# Nanobody Binders Against the SecDF P1 Head Subdomain of Alloalcanivorax

The target was the SecDF P1 head subdomain-containing protein from Alloalcanivorax.

Target sequence: MWRCVWGILFAVSATATMAAEPNPVAKQGEAFRVSPACLASAEAGVEDQTGLPVLYIRLDGAGGELLHDFTASRVGHTMRLVDGSGEPLMASAPVIQSPLDRALMLTGFESRREAEAVAKRLRRGDGACGPL

Starting nanobody, the first working design: QVQLVESGGGLVQPGGSLRLSCAASGFTSSINSMGWYRQAPGKQRELVARFITADNTKYADSVKGRFTISGDNAKNTVYLQMNSLKPEDTAVYYCNAISYSGGRYWIRYDYWGQGTQVTVSS

Here is the predicted structure of the unmutated complex.
């Protein structure tokens, strides 16, 4: 006459597909395609202030207006710049601090060669410029 | 939104002095550097001086020894002391501020003031 209750410890409940997932907006972050359709120039160089590698991008007038409109309504959000194939130009999604215009400077490259490789991708891409 | 407000321009005789000021406001990221550019009629805008830190300033060759840039990082303000002014210094002077955003790859933001006229004329 024994009443031993052996509680099985199910406290580990495998519930939890947590809300700790990475914020998917950073990967899916609102993207803007840059392609030859709006590209006036893409040139690797050296930034005069830092001496570090830089990529100068200049859009045509229509592309500049598209980019300005895209960024003006999204100040404080992240964005992705992508090439014609959808490949990001940058390893991270910068925060939009103010509206962008047709002339951009991208920095943070490991080398001038890396910046030039990105410039070449931009010159060869497909598709319309603008928000995806 | 960054706003740059220039002051201190005006009309001065050759050999005179002016002091330009530029205050930056409005403001979710730090300003990395500030500088002065100028544009005379029919010419391209050119760098005059840039303040990066107290130990890292740059000058155009045409103004070295006559112009001094200084900064007050606590106030986000840059000053240009212009001495021994020449007629060739006549231009609109623009304040510029540089800020960076993003992770490893950064977008460089350039901010510009509306300009202040400097006229050196007898």
């Amino acid at each position: 006459m024994w009443r031993c209750v052996w509680g099985i410890l199910f406290a580990v409940s495998a519930t939890a597909t947590m809300a700790a997932e990475p914020n998917p907006v950073a990967k899916q972050g609102e993207a803007f395609r840059v392609s030859p359709a709006c590209l006036a120039s893409a040139e690797a160089g050296v930034e005069d202030q830092t001496g570090l590698p830089v990529l100068y991008i200049r859009l045509d007038g229509a592309g500049g207006e598209l980019l300005h409109d895209f960024t003006a309504s999204r100040v404080g959000h992240t964005m992705r710049l992508v090439d014609g194939s959808g490949e990001p130009l940058m390893a991270s999604a910068p925060v939009i601090q103010s509206p962008l215009d047709r002339a951009l400077m991208l920095t943070g490259f490991e080398s001038r060669r890396e910046a030039e490789a990105v410039a070449k991708r931009l010159r060869r891409g497909d598709g319309a410029c603008g928000p995806l | 939104q960054v706003q740059l407000v220039e002051s201190g321009g005006g009309l001065v005789q050759p050999g005179g002095s002016l002091r330009l000021s530029c205050a930056a406001s409005g403001f979710t990221s730090s300003i990395n550097s500030m500088g002065w550019y100028r544009q005379a009629p029919g010419k391209q805008r050119e760098l005059v001086a840039r303040f990066i830190t107290a130990d890292n300033t740059k000058y155009a060759d045409s103004v070295k020894g006559r112009f001094t840039i200084s900064g007050d990082n606590a106030k986000n303000t840059v000053y240009l002391q212009m001495n021994s002014l020449k007629p060739e210094d006549t231009a609109v002077y623009y304040c510029n501020a540089i800020s960076y955003s993003g992770g490893r790859y950064w977008i460089r933001y350039d901010y510009w003031g509306q300009g202040t006229q400097v006229t050196v004329s007898s």

All structures were computed models, and whether a swap strengthened, weakened or preserved binding was also judged by computation, not measured. Residues are numbered sequentially along each chain.

## The CDR3 loop from Ile98 to Ile107

The first candidate carried glutamine in place of Ile98, near the start of the binder's CDR3, and the result was a predicted loss. In the working design, Ile98 packed against the target's Gln49. With glutamine there, the model no longer settled on a reliable placement. A likely reason is that glutamine gave up the greasy surface that isoleucine offered. The working design stayed as it was.

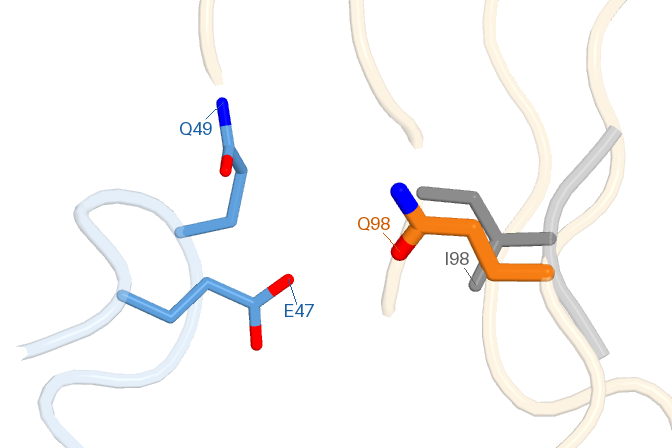
Close-up of glutamine in place of Ile98, with the old side chain in gray, the new one in orange and the target's Glu47 and Gln49 in blue. These views use one predicted model apiece and draw its polar contacts as dashes; some don't hold up in repeat predictions, and the text doesn't count them.

The next candidate combined three CDR3 swaps: asparagine in place of Ile98, phenylalanine in place of Ser101 and tyrosine in place of Gly102. Together they gave a predicted loss against the unchanged working design. Ser101 had hydrogen-bonded through its side chain to the backbone of the target's Val95 and to Gln97, while Gly102 only grazed Ser92 and Pro94. No trustworthy pose emerged. Two large aromatic rings may have been too bulky for this stretch, but the trio does not show which swap did the harm.

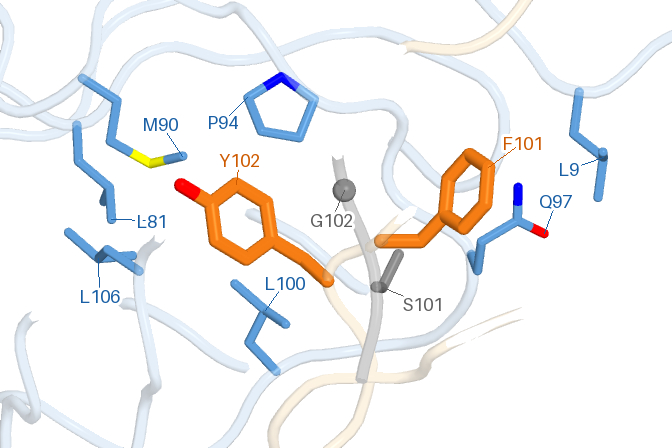
Close-up of phenylalanine in place of Ser101 and tyrosine in place of Gly102, with the target's Met90, Pro94, Gln97 and Leu100 among the residues drawn.

Glycine in place of Ser99, a single CDR3 swap, was also a predicted loss. Ser99 had hydrogen-bonded to the target's Gln97. Glycine has no side chain with which to replace that contact, which probably mattered, and the modelled binding position became uncertain. The working design was kept.

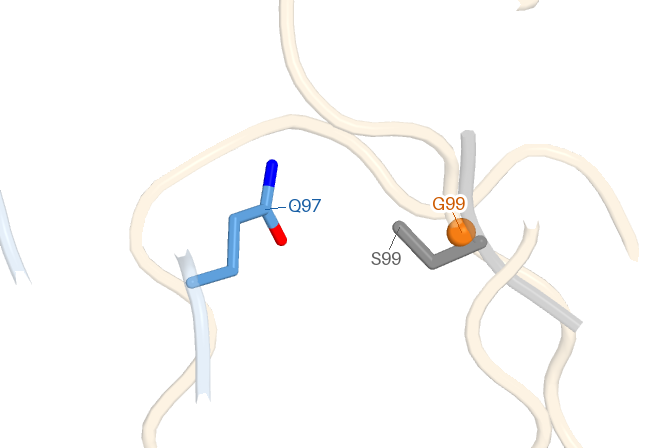
Close-up of glycine in place of Ser99, beside the target's Gln97.

Another CDR3 trio followed: aspartate in place of Ser101, isoleucine in place of Tyr105 and leucine in place of Ile107. It brought a predicted loss, and the working design stood. Tyr105 had packed on the target's Met90, Gly108, Phe109 and Glu114 and hydrogen-bonded to Glu114; Ile107 had packed on Met90, Pro94 and Leu100. The candidate's own contacts could not be modelled with confidence. Isoleucine cannot form tyrosine's hydrogen bond to Glu114, a plausible contributor, though the three effects cannot be separated.

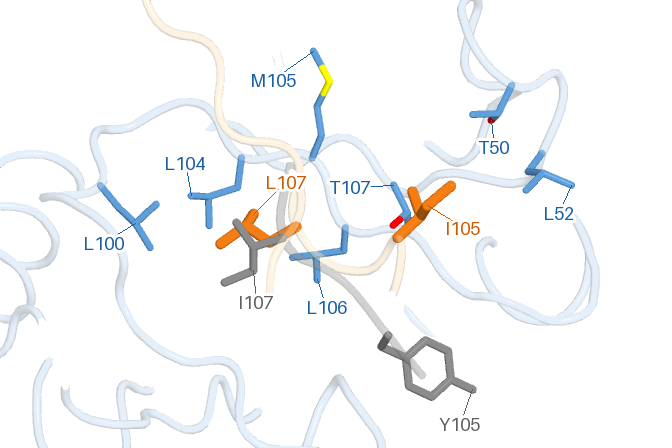
Close-up of isoleucine in place of Tyr105 and leucine in place of Ile107, laid onto the earlier design's pose, with the target's Leu100, Met105, Leu106 and Thr107 among the residues drawn.

Phenylalanine in place of Tyr100 tested a single hydroxyl group in CDR3. The outcome was a predicted loss, so Tyr100 remained. That tyrosine had hydrogen-bonded to the target's Glu47 and Gln49 and packed on Glu47, while its backbone bonded to Gln97. Phenylalanine keeps the ring but lacks the hydroxyl, so lost polar contact with Glu47 and Gln49 probably explains the result. The model offered no dependable replacement pose.

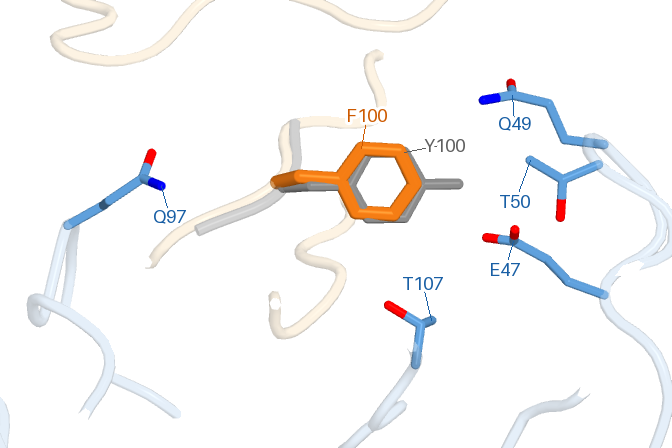
Close-up of phenylalanine in place of Tyr100, laid onto the earlier design's pose, with the target's Glu47, Gln49 and Gln97 among the residues drawn.

Tryptophan in place of Ile107 likewise produced a predicted loss, leaving the working design unchanged. Ile107 had nestled against the target's Met90, Pro94 and Leu100, an oily neighborhood. Tryptophan is also largely hydrophobic but much bigger, so crowding is a reasonable inference. Its modelled position was too uncertain to confirm this.

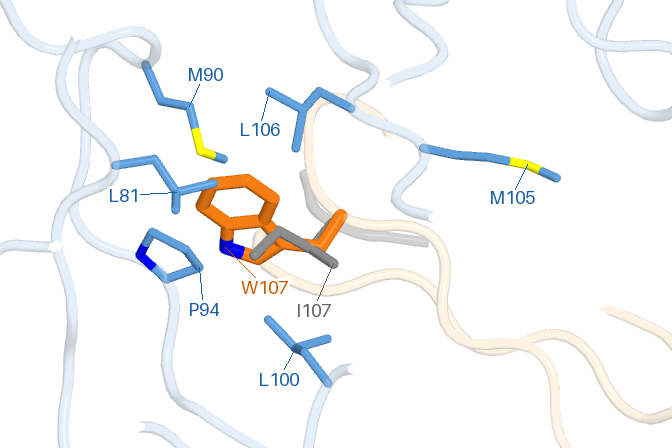
Close-up of tryptophan in place of Ile107, laid onto the earlier design's pose, with the target's Met90, Pro94 and Leu100 among the residues drawn.

## CDR1 at position 32 and the middle of CDR3

Attention moved to CDR1 with serine in place of Asn32. This was a predicted gain, and the candidate became the working design. Asn32 had made only marginal contact with the target's Gln49, whereas Ser32 hydrogen-bonded to it. Elsewhere, Tyr105 gained a backbone hydrogen bond to Thr107, and Trp106 packed on Met90 and Ala91. The small, polar serine appears to have suited the polar glutamine.

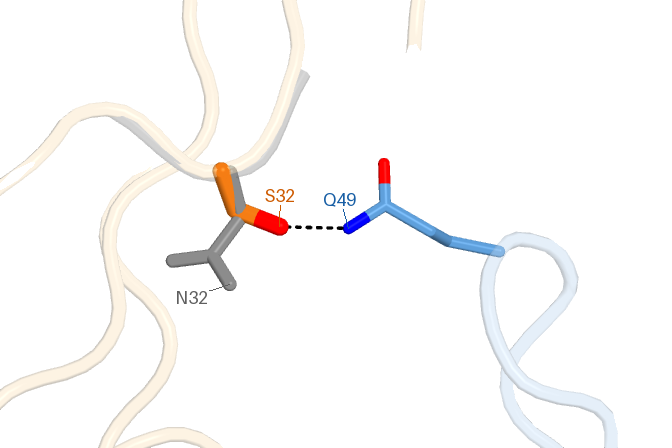
Close-up of serine in place of Asn32, beside the target's Gln49.

On that new background, arginine in place of Trp106 in CDR3 gave a further predicted gain and was carried forward. Trp106 had packed on the target's Met90, Ala91, Ser92 and Gly108. Arg106 gave up that packing, kept a backbone-to-backbone hydrogen bond with Thr107 and packed on Thr107 instead. The whole pose shifted: Tyr100 regained its backbone hydrogen bond to Gln97, and Arg104 formed one between backbones with Ala91, while Tyr105 lost two backbone bonds and Tyr109 one side-chain bond. With contacts both won and lost, they do not clearly explain the improvement.

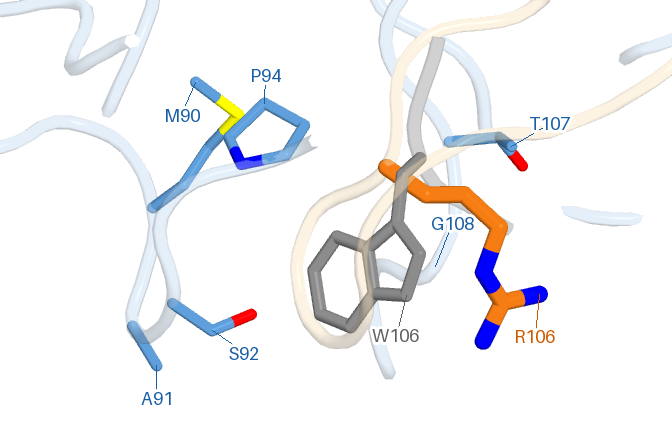
Close-up of arginine in place of Trp106, with the target's Met90, Ala91, Ser92 and Thr107 among the residues drawn.

Proline in place of Ser101 was a large predicted loss, and the working design was retained. Ser101 had hydrogen-bonded through its side chain to the backbone of the target's Val95 and packed on Gln97. Proline's side chain cannot hydrogen-bond, which probably cost the contact with Val95. No reliable pose was found for the altered loop.

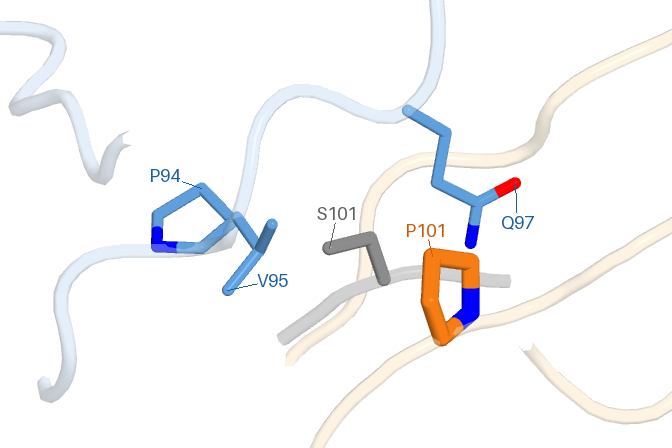
Close-up of proline in place of Ser101, laid onto the earlier design's pose, with the target's Pro94, Val95 and Gln97.

Three swaps then came together: glutamine in place of Ser29 in CDR1, and methionine in place of Tyr100 and tryptophan in place of Tyr105 in CDR3. The result was a large predicted loss, and none was kept. Ser29 had hydrogen-bonded to the target's Gln97. Tyr100 had bonded to Glu47 and Gln49, and Tyr105 had bonded to Glu114 while packing on Leu89, Phe109 and Val118. Methionine cannot replace tyrosine's hydrogen bonds, a likely part of the problem, but the blame cannot be divided. The model lost confidence in the pose.

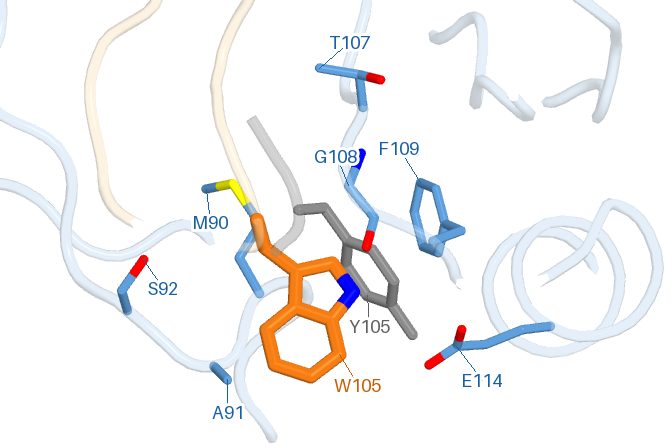
Close-up of tryptophan in place of Tyr105, with the target's Thr107, Phe109 and Glu114 among the residues drawn.

A different trio paired valine in place of Ser32 in CDR1 with glycine in place of Ser99 and alanine in place of Tyr105 in CDR3. It, too, was a large predicted loss, and the working design held. Ser32 had bonded to the target's Gln49, Ser99 to Gln97 and Tyr105 to Glu114. None of the three new side chains can form a hydrogen bond, which plausibly weakened the interface. Their separate shares are unknown, and the pose was unreliable.

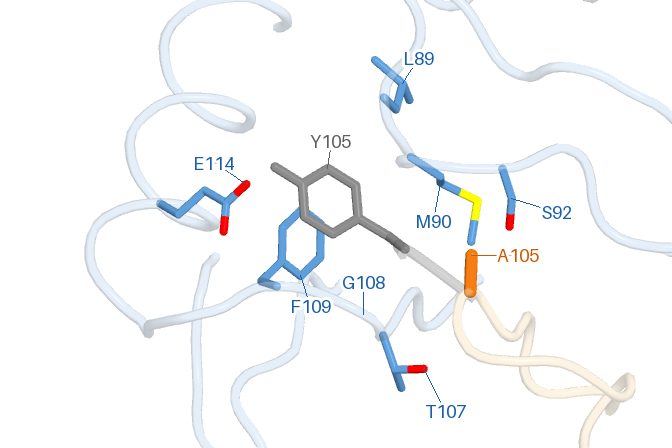
Close-up of alanine in place of Tyr105, with the target's Leu89, Phe109 and Glu114 among the residues drawn.

## The end of CDR3

Glutamine in place of Tyr111 brought no predicted change, so it was not carried forward. Tyr111 had hydrogen-bonded to the target's Gln97; Gln111 bonded to Ser98 instead. Tyr109 gained a side-chain bond to the backbone of Val95 and packed on Ile96, but Tyr100 lost its backbone bond to Gln97, and Ser101 and Arg106 lost packing. Both side chains are polar, which may be why either served here.

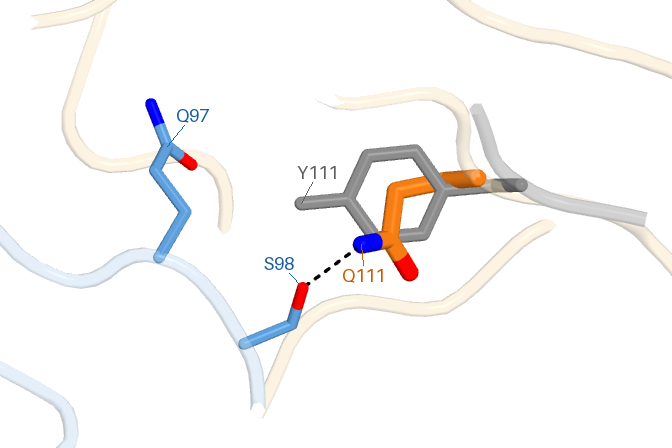
Close-up of glutamine in place of Tyr111, beside the target's Gln97 and Ser98.

## CDR1 and CDR3 in combination

The next candidate joined arginine in place of Ser30 in CDR1 to valine in place of Ser99 and isoleucine in place of Gly103 in CDR3. It delivered a predicted gain and became the working design. Position 30 had no steady target contact before or after. Val99 exchanged a hydrogen bond to the target's Gln97 for packing against it. Ile103 kept the backbone hydrogen bond to Ser92, added one between backbones with Ala91 and packed on Ser92. Larger side chains at 99 and 103 may have added useful contact, but no single swap can claim the credit.

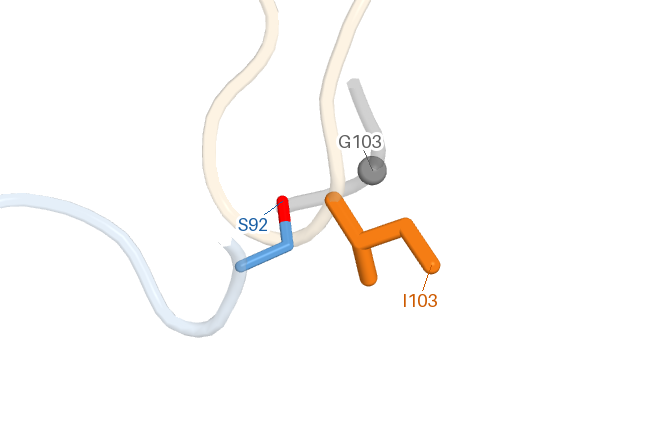
Close-up of isoleucine in place of Gly103, beside the target's Ser92.

Phenylalanine in place of Ser29 in CDR1 was then combined with leucine in place of Ile98 and serine in place of Gly102 in CDR3. This was a large predicted loss, and the working design survived intact. Ser29 had hydrogen-bonded to the target's Gln97, Ile98 had packed on Gln49, and Gly102 had made only glancing contact. Phenylalanine cannot form the bond that Ser29 made, a probable contributor, though the trio hides each swap's effect. Again, no pose could be trusted.

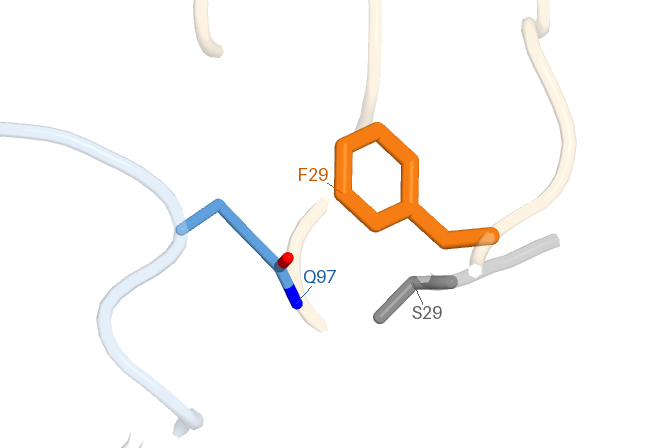
Close-up of phenylalanine in place of Ser29, beside the target's Gln97.

Serine in place of Tyr100 was a predicted loss, and tyrosine stayed. This time the new contacts could be read: Ser100 only brushed the target's Thr107, losing tyrosine's hydrogen bonds to Glu47 and Gln49. Binder residues Lys58 and Ile98 also lost their contacts with Gln49. Serine has a hydroxyl but is much smaller, so it was probably too short to replace tyrosine.

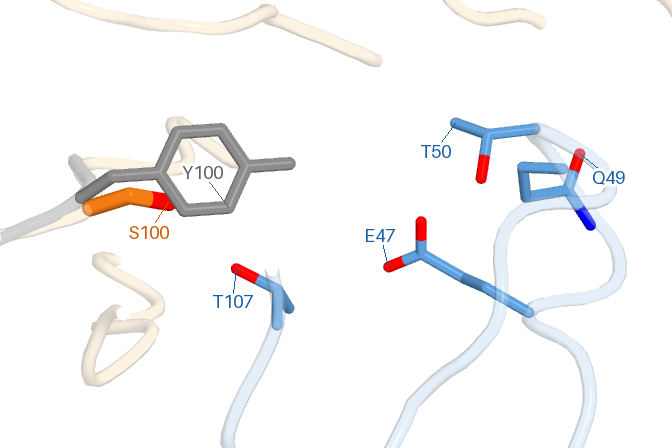
Close-up of serine in place of Tyr100, with the target's Glu47, Gln49, Thr50 and Thr107.

## The final complex

The best design overall carried Arg30, Ser32, Val99, Ile103 and Arg106, a large predicted gain over the start.

Final nanobody sequence: QVQLVESGGGLVQPGGSLRLSCAASGFTSRISSMGWYRQAPGKQRELVARFITADNTKYADSVKGRFTISGDNAKNTVYLQMNSLKPEDTAVYYCNAIVYSGIRYRIRYDYWGQGTQVTVSS

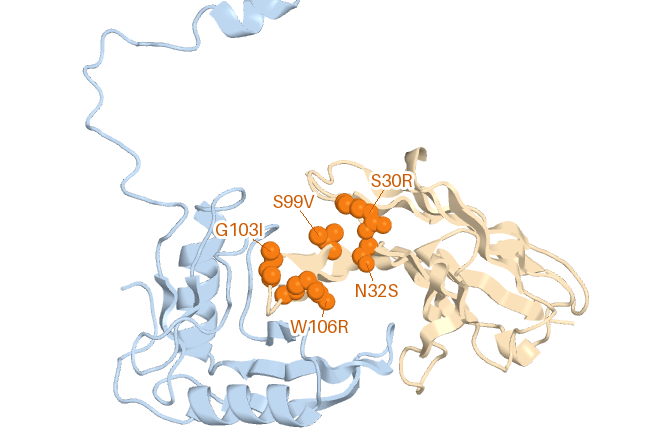
The whole final complex, with the target in pale blue, the binder in pale orange and the side chains that differ from the start as orange spheres.

## What this target wants from a binder

The predictions favored a CDR3 that mixed polar, hydrophobic and charged side chains. Tyr100 had the clearest case: it needed both its hydroxyl and its size to reach the target's Glu47 and Gln49, since phenylalanine and serine each failed alone. Ser101 favored a small side chain able to hydrogen-bond; proline alone was costly, while phenylalanine and aspartate lost only in combinations.

Isoleucine was favored at 98 and 107. Glutamine at 98 and tryptophan at 107 each lost alone; leucine at either position was tested only in losing groups. Tyr105, which met Glu114 and Phe109, was never replaced successfully, but its swaps always had company.

Near the target's Gln49, Ser32 was favored over asparagine. Facing Gln97, position 99 should not be glycine; valine looked acceptable, though its trial also included Arg30 and Ile103. Arg106 was favored over tryptophan for reasons the contacts leave open, and position 111 accepted tyrosine or glutamine.

In the final model, binder Arg104 and Arg108 formed salt bridges with the target's acidic Glu114, Glu47 and Asp48. Neither arginine was varied, but charge matching makes both sensible to keep. The predictions advise against shortening Tyr100, stripping its hydroxyl, placing proline at 101 or crowding position 107.